Design review of a minibinder against an archaeal IrrE N-terminal-like domain-containing protein

The starting design is a 78-residue minibinder that lays one strand and two helices against an archaeal IrrE N-terminal-like domain-containing protein.

Target sequence: MKRRLTIINRSKFKTKDIEEIILGLLAGQEAPSFYLICEDVFSCKGIALTNLDKPTIIIFIQDLGQFAKTFVHELTHIQQQAKGYQNEDEAKQKEREIVID

Starting design: LNLYIYFNDDDPKSQRKQIKKLMKYFERKREEVKEEIKEAKEDGDDDELEESEELYKIRTINLKELKKILDILNELLQ

Structure prediction before any mutation:
């Protein structure tokens, strides 16, 4: 059964590939409640919107490896906001912990 | 701040330019979503309508928050 997940894919990448990466990155964790909007590559890597009832991550996908790193970066901002703080260095450190092949 | 952008660089002038491009991009994308809403209503596609209406709201908030960041950068670069 596919959960009512709010991935809105407006990129040329296959939604199935995006979902597989997200499931892998979130494996063993509580599923966060957020919107994920995937766009084709543009002028920045990603955006976290934290002022919504349901936070939103927007990612401009260049390739799926970069997508995974940017997703973790923006997810960190969402998690930090829920705890009442923000730290850009922490978000960058979290994405560096993602193994790239 | 209610919006965090992962920029390609640390240069404030480049970041301001990126934000201006993002605002133009999302203005266009919001107009596209407006047409999607119209089409979903005509087709009676309730799932598409729900998704498109939510995306329209998200695009609107995104633009408002981008404007706030643009104002901050304009102050810093004065």
């Amino acid at each position: 059964m596919k959960r009512r997940l709010t991935i809105i894919n407006r990129s040329k990448f296959k939604t199935k590939d995006i979902e597989e990466i997200i499931l892998g990155l979130l494996a063993g964790q509580e599923a966060p409640s957020f919107y994920l909007i995937c766009e084709d590559v543009f002028s920045c890597k990603g955006i976290a919107l934290t002022n919504l009832d349901k936070p939103t991550i927007i990612i401009f996908i260049q390739d799926l490896g970069q997508f995974a790193k940017t997703f973790v970066h923006e997810l960190t901002h969402i998690q930090q906001q829920a705890k009442g703080y923000q730290n850009e260095d922490e978000a960058k450190q979290k994405e560096r912990e993602i193994v790239i092949d | 701040l209610n919006l965090y952008i992962y920029f390609n660089d640390d240069d404030p002038k480049s970041q301001r330019k990126q934000i201006k491009k993002l605002m133009k991009y999302f203005e266009r994308k919001r107009e596209e979503v407006k047409e999607e809403i119209k089409e979903a209503k005509e087709d009676g596609d309730d799932d598409e309508l729900e998704e498109s209406e939510e995306l329209y709201k998200i695009r609107t908030i995104n633009l408002k928050e981008l404007k706030k960041i643009l104002d901050i950068l304009n102050e810093l670069l004065q």

Target residues are labelled as such throughout, and all others are the binder's. The strand pairs through Tyr4 and Tyr6 with the backbone of target Lys45, Gly46 and Ala48. The first helix covers a hydrophobic patch around target Phe42, Ile47 and Phe60, while the second runs across target Ile8, Tyr35, Ile37 and Leu49. All structures and binding effects here are computed estimates that await experimental confirmation. Each variant is made from and compared with the baseline, the best design so far.

1. K21R+E36H changes Lys21, which rests on target Phe42, and Glu36, which forms a salt bridge with target Arg10. The swaps are predicted to undermine the interaction and are dropped. Arg21 keeps its packing, but His36 only grazes target Arg10, making the lost charge pair the likelier cause.

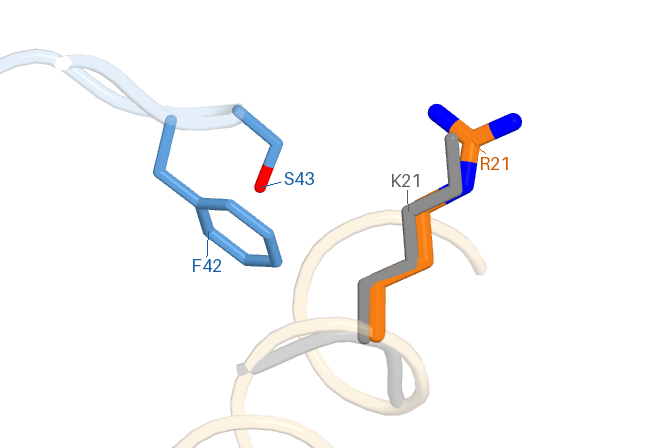
K21R beside target Phe42 and Ser43, with the old side chain gray, the new one orange and target residues blue. Each close-up shows one of several predicted models, with close polar atoms joined by dashes; some don't hold up in repeat predictions, and the text doesn't count them.

2. L1A+L3V shortens Leu1, which grazes target Thr50 and Gln81, and Leu3, which lies against target Ile47 and Leu49. The variant behaves as an improved binder in the model and becomes the baseline. The Ala1 backbone hydrogen-bonds to target Thr50 and Gln81, Val3 retains target Leu49, and Tyr4 gains a hydrogen bond to target Gln86. Smaller side chains may seat the strand better, although Glu51 loses its salt bridge to target Arg10.

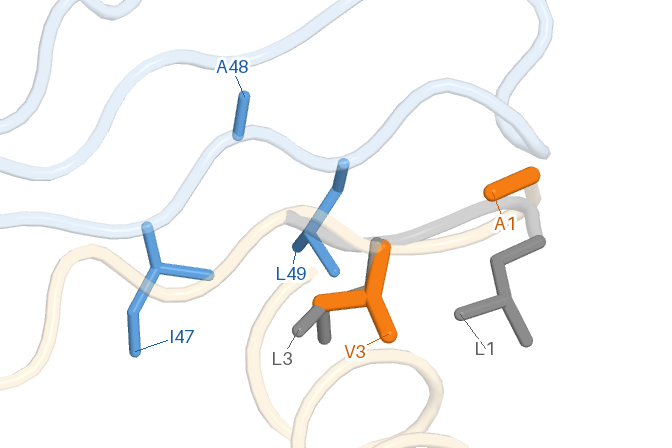
L3V and L1A with target Ile47, Ala48 and Leu49.

3. I5N+Q18E replaces Ile5, packed against target Cys44, and Gln18, which has a backbone hydrogen bond with target Ser43. Predicted affinity is greatly reduced. Glu18 still bonds to that serine, but Asn5 makes only glancing contacts, and Ala1, Asn2 and Tyr4 each lose a hydrogen bond. A polar residue at position 5 may unsettle the strand.

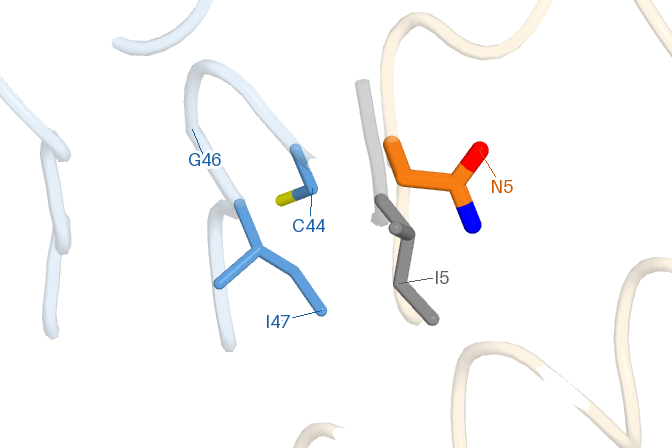
I5N with target Cys44, Gly46 and Ile47.

4. N8G+K21L alters Asn8, hydrogen-bonded to the backbone of target Ser43, and Lys21, which lies on target Phe42 and Ser43. This variant is expected to bind far less tightly than the baseline. Gly8 has no lasting contact and Leu21 hardly reaches target Phe42, so both swaps plausibly loosen the hold on this target loop.

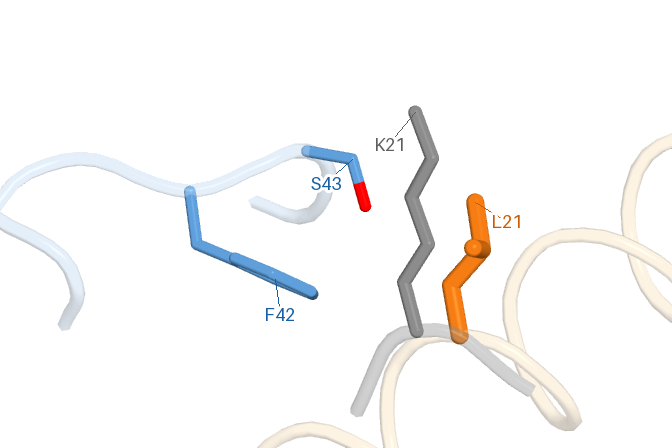
K21L with target Phe42 and Ser43.

5. A1Q+Y4A changes Ala1, bonded to target Thr50 and Gln81, and Tyr4, which lies against target Ala48, Thr50 and His77 and hydrogen-bonds to target Gln81 and Gln86. According to the structural model, binding decreases sharply. Ala4 keeps only the backbone pairing, and Gln1 loses target Gln81. Removing the ring and its hydroxyl probably accounts for much of the loss.

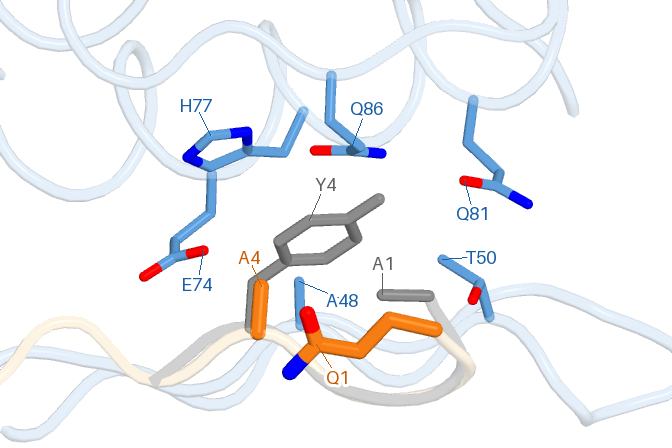
Y4A and A1Q with target Ala48, Thr50, His77, Gln81 and Gln86.

6. K13A+E75K swaps Lys13 and Glu75, two helix residues with no persistent target contact. Predicted affinity stays about level, and the baseline is kept. Neither new residue engages the target, which likely explains why the charge changes matter little.

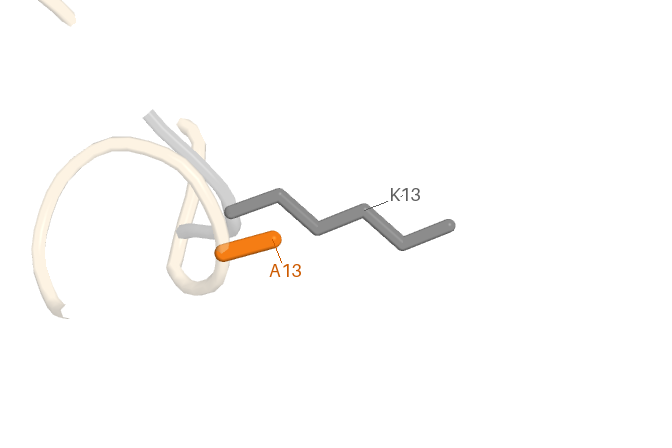
K13A, with no target residue near enough to draw.

7. Y25H+E36D changes Tyr25, which covers target Glu39, Phe42 and Phe60 and hydrogen-bonds to the glutamate, and Glu36, paired with target Arg10. Together they severely undermine the modelled interaction. His25 keeps the hydrogen bond but packs only against target Phe42, and Asp36 loses the salt bridge. Both replacements seem too small to span the original contacts.

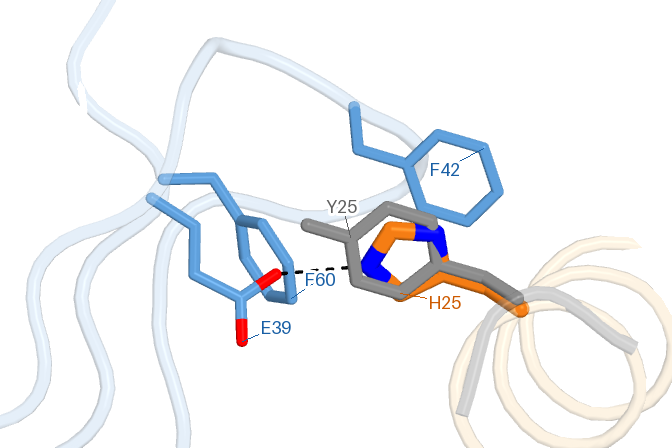
Y25H with target Glu39, Phe42 and Phe60.

8. E54A+I61A trims Glu54, resting on target Tyr35, and Ile61, resting on target Leu52. The variant is computed to be an improved binder and becomes the baseline. Both alanines keep those contacts, and Glu51 regains its salt bridge to target Arg10, though Tyr4 loses its bond to target Gln86. Less bulk may let the second helix settle more comfortably.

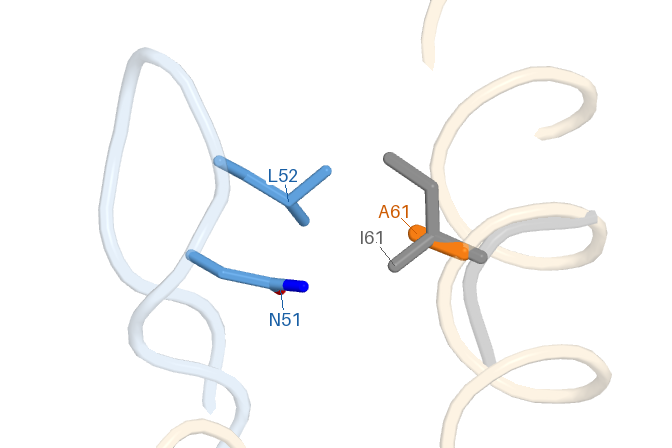
I61A with target Asn51 and Leu52.

9. N2V+V3S replaces Asn2, which pairs with the backbone of target Thr50 and touches target Asn51, and Val3, set against target Leu49. Expected affinity is reduced. Val2 keeps a hydrogen bond to target Thr50 but loses the backbone pairing, and Ser3 only brushes target Leu49. The start of the strand probably frays, with serine a poor partner for leucine.

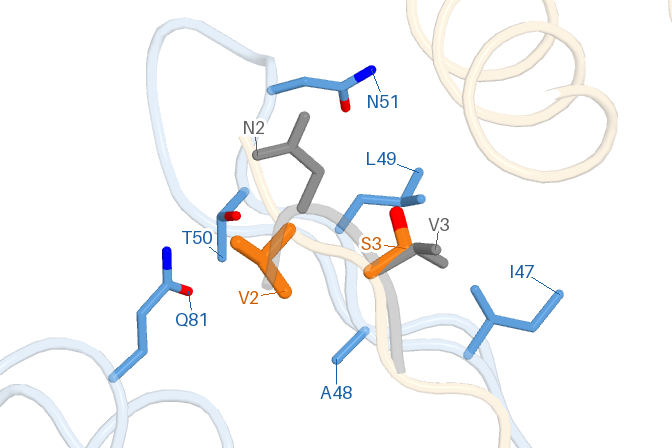
N2V and V3S with target Ala48, Leu49, Thr50 and Asn51.

10. E51R+L55M changes Glu51, which touches target Ile8 and pairs with target Arg10, and Leu55, seated on target Ile8 and Ile37. The variant is predicted to bind much less tightly than the baseline. Arg51 makes no stable contact, and Met55 meets target Leu52 instead. Repulsion from target Arg10, a poorer hydrophobic fit, or both may displace the helix.

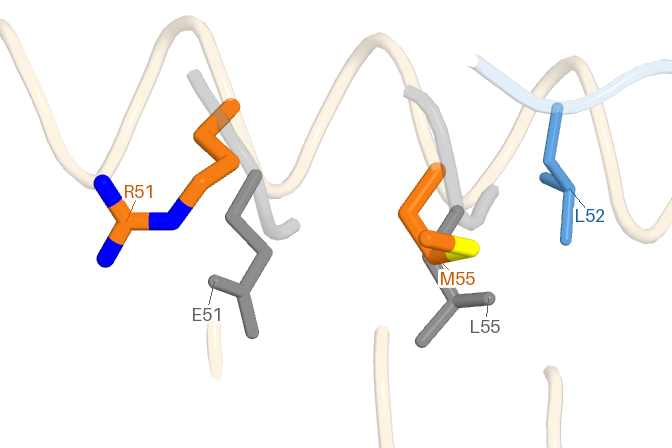
L55M and E51R with target Leu52, the old binder laid onto the new pose.

11. Y25W+N62A alters Tyr25, on target Glu39, Phe42 and Phe60, and Asn62, on target Leu49. The model indicates increased binding, and this becomes the baseline. Trp25 covers the same three residues without the hydrogen bond to target Glu39, while Ala62 scarcely meets target Leu49. Tyr4, Tyr6 and Gln18 each gain a hydrogen bond. The broader ring may suit the aromatic patch, but neither swap is tested alone.

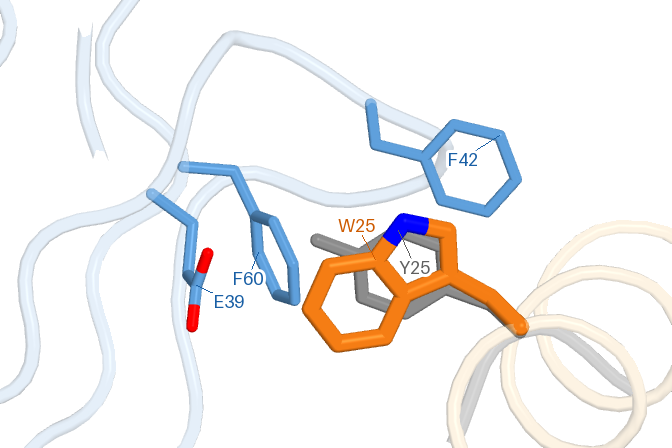
Y25W with target Glu39, Phe42 and Phe60.

12. E51Q+A54S changes Glu51, on target Ile8 and salt-bridged to target Arg10, and Ala54, on target Tyr35. Computed affinity is roughly retained, and the baseline stands. Both keep their packing, with Gln51 hydrogen-bonding to the arginine and Ser54 to the tyrosine. Position 51 apparently can do without a charge if it keeps its reach and a polar tip.

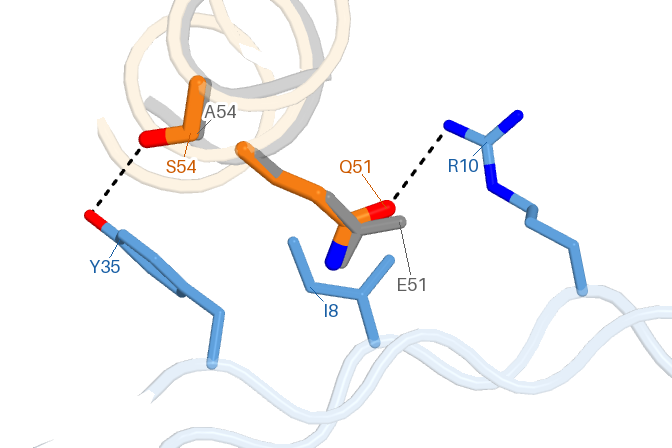
E51Q and A54S with target Ile8, Arg10 and Tyr35.

13. Y4T+Y6N replaces both strand tyrosines. Beyond their strand pairing, Tyr4 contacts target His77, Gln81 and Gln86, and Tyr6 contacts target Thr70, His73, Glu74 and Glu95. The swaps weaken the predicted interaction. The pairing and both histidine contacts survive, but the other contacts just named disappear, suggesting that short side chains cannot reach far enough across the target's helices.

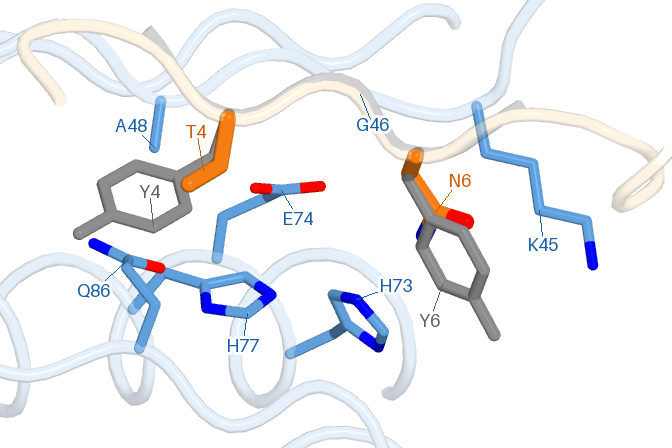
Y6N and Y4T with target Lys45, Gly46, Ala48, His73, His77 and Gln86.

14. Y6H+Q18E changes Tyr6, which extends from target Lys45 and Gly46 to target His73 and Glu95, and Gln18, bonded to target Ser43. The variant is modelled as a compromised binder. His6 loses the helix contacts and the backbone pairing with target Lys45, whereas Glu18 gains contacts with target Cys44. The missing tyrosine is again a plausible cause.

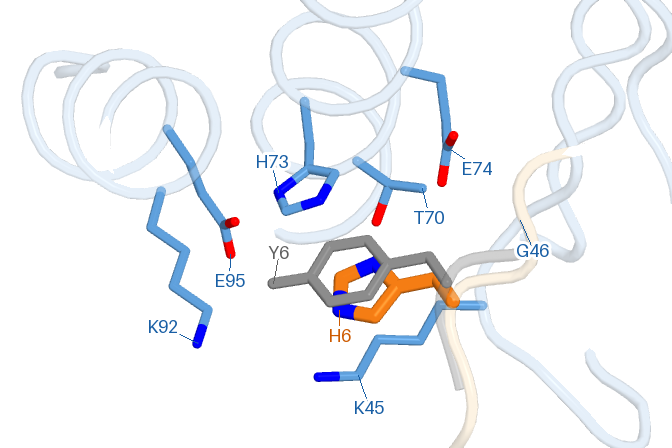
Y6H with target Lys45, Gly46, Thr70, His73 and Glu95.

15. E51S+L55F swaps Glu51, on target Ile8 and Arg10, and Leu55, on those two and target Ile37. Predicted affinity falls steeply. Ser51 has no lasting contact, Phe55 keeps only the isoleucines, and Glu36 also loses its salt bridge. Leaving target Arg10 without either acidic partner probably contributes.

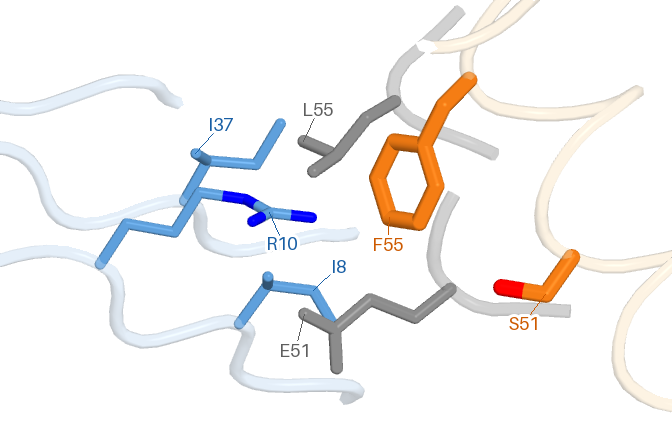
L55F and E51S with target Ile8, Arg10 and Ile37.

16. W25K+E36W replaces Trp25, on target Glu39, Phe42 and Phe60, and Glu36, paired with target Arg10. The variant is expected to bind less tightly than the baseline. Lys25 forms a salt bridge with target Glu39 and still touches both phenylalanines, while Trp36 lies against the arginine. These contacts apparently fail to make up for the lost ring at 25 and charge at 36.

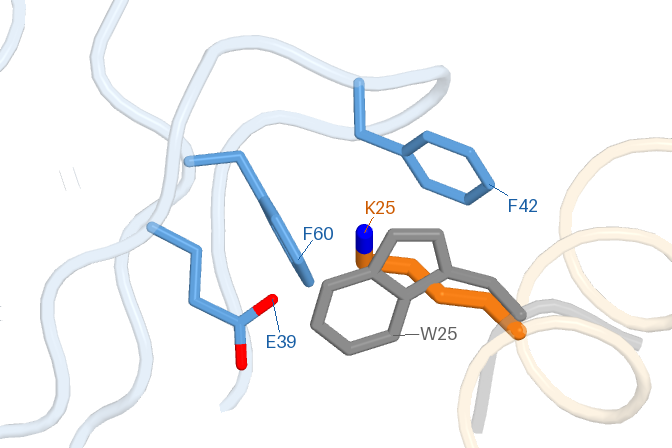
W25K with target Glu39, Phe42 and Phe60.

17. W25Y+E65K changes Trp25, on that same patch, and Glu65, which lies on target Leu49 and Asn51 and hydrogen-bonds to the latter. In the model, binding decreases greatly. Tyr25 bonds to target Glu39 but packs only against target Phe60, and Lys65 hardly touches the target. Since tyrosine serves in earlier baselines, the charge reversal is the stronger suspect, though it is not isolated.

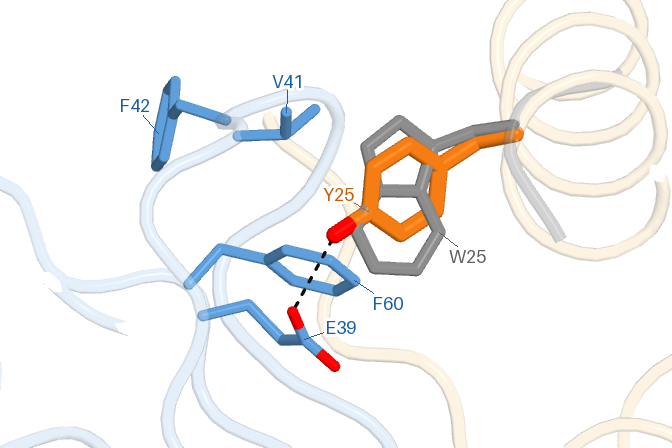
W25Y with target Glu39, Val41, Phe42 and Phe60.

18. L22D+I58R replaces Leu22, among target Ser43, Cys44, Ile47 and Phe60, and the binder's Ile58, among target Tyr35, Ile37, Leu52 and Thr56. Predicted affinity is greatly diminished. The model finds no reliable bound arrangement, so new contacts cannot be described. Burying charges in two largely hydrophobic sites is the likely cost.

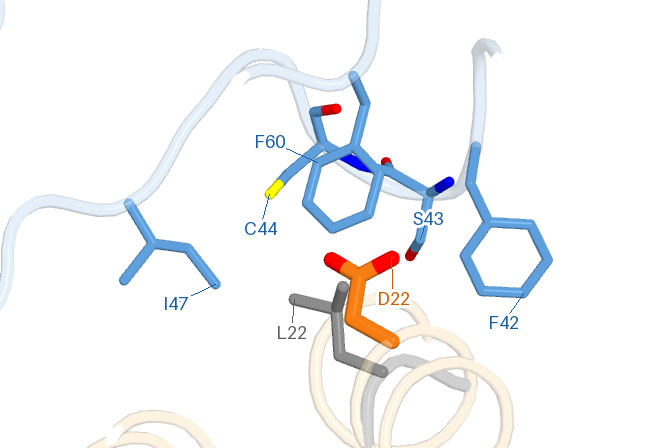
L22D with target Phe42, Ser43, Cys44, Ile47 and Phe60, the variant laid onto the earlier design's pose.

The best design is variant 11, which carries L1A+L3V+Y25W+E54A+I61A+N62A. It is predicted to bind far better than the starting design, and its interface is modelled with confidence.

Final design: ANVYIYFNDDDPKSQRKQIKKLMKWFERKREEVKEEIKEAKEDGDDDELEESEALYKIRTAALKELKKILDILNELLQ

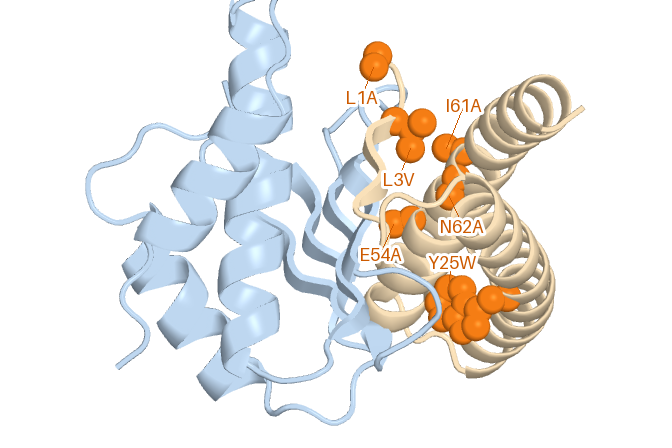
The final complex, with the target pale blue, the binder pale orange and side chains that differ from the start as orange spheres.

The predictions favor a binder that pairs a strand with the target's own and reaches outward with tyrosines at 4 and 6. Ala1, Asn2, hydrophobic residues at 3 and 5, and Asn8 support that strand. The patch around target Phe42, Ile47 and Phe60 suits Leu22, Phe26 and a large aromatic at 25. On the second helix, the predictions favor Leu55 and the binder's Ile58 for packing, with alanine sufficient at 54, 61 and 62. They also favor long polar side chains facing target Arg10, namely glutamate at 36 and glutamate or glutamine at 51, and Glu65 beside target Asn51.

Because every swap comes paired with another, these single-position preferences remain inferences. The predictions argue against shrinking the strand tyrosines, putting polar or charged residues at 3, 5, 22 or 58, shortening the partners of target Arg10, and placing positive charge at 51 or 65.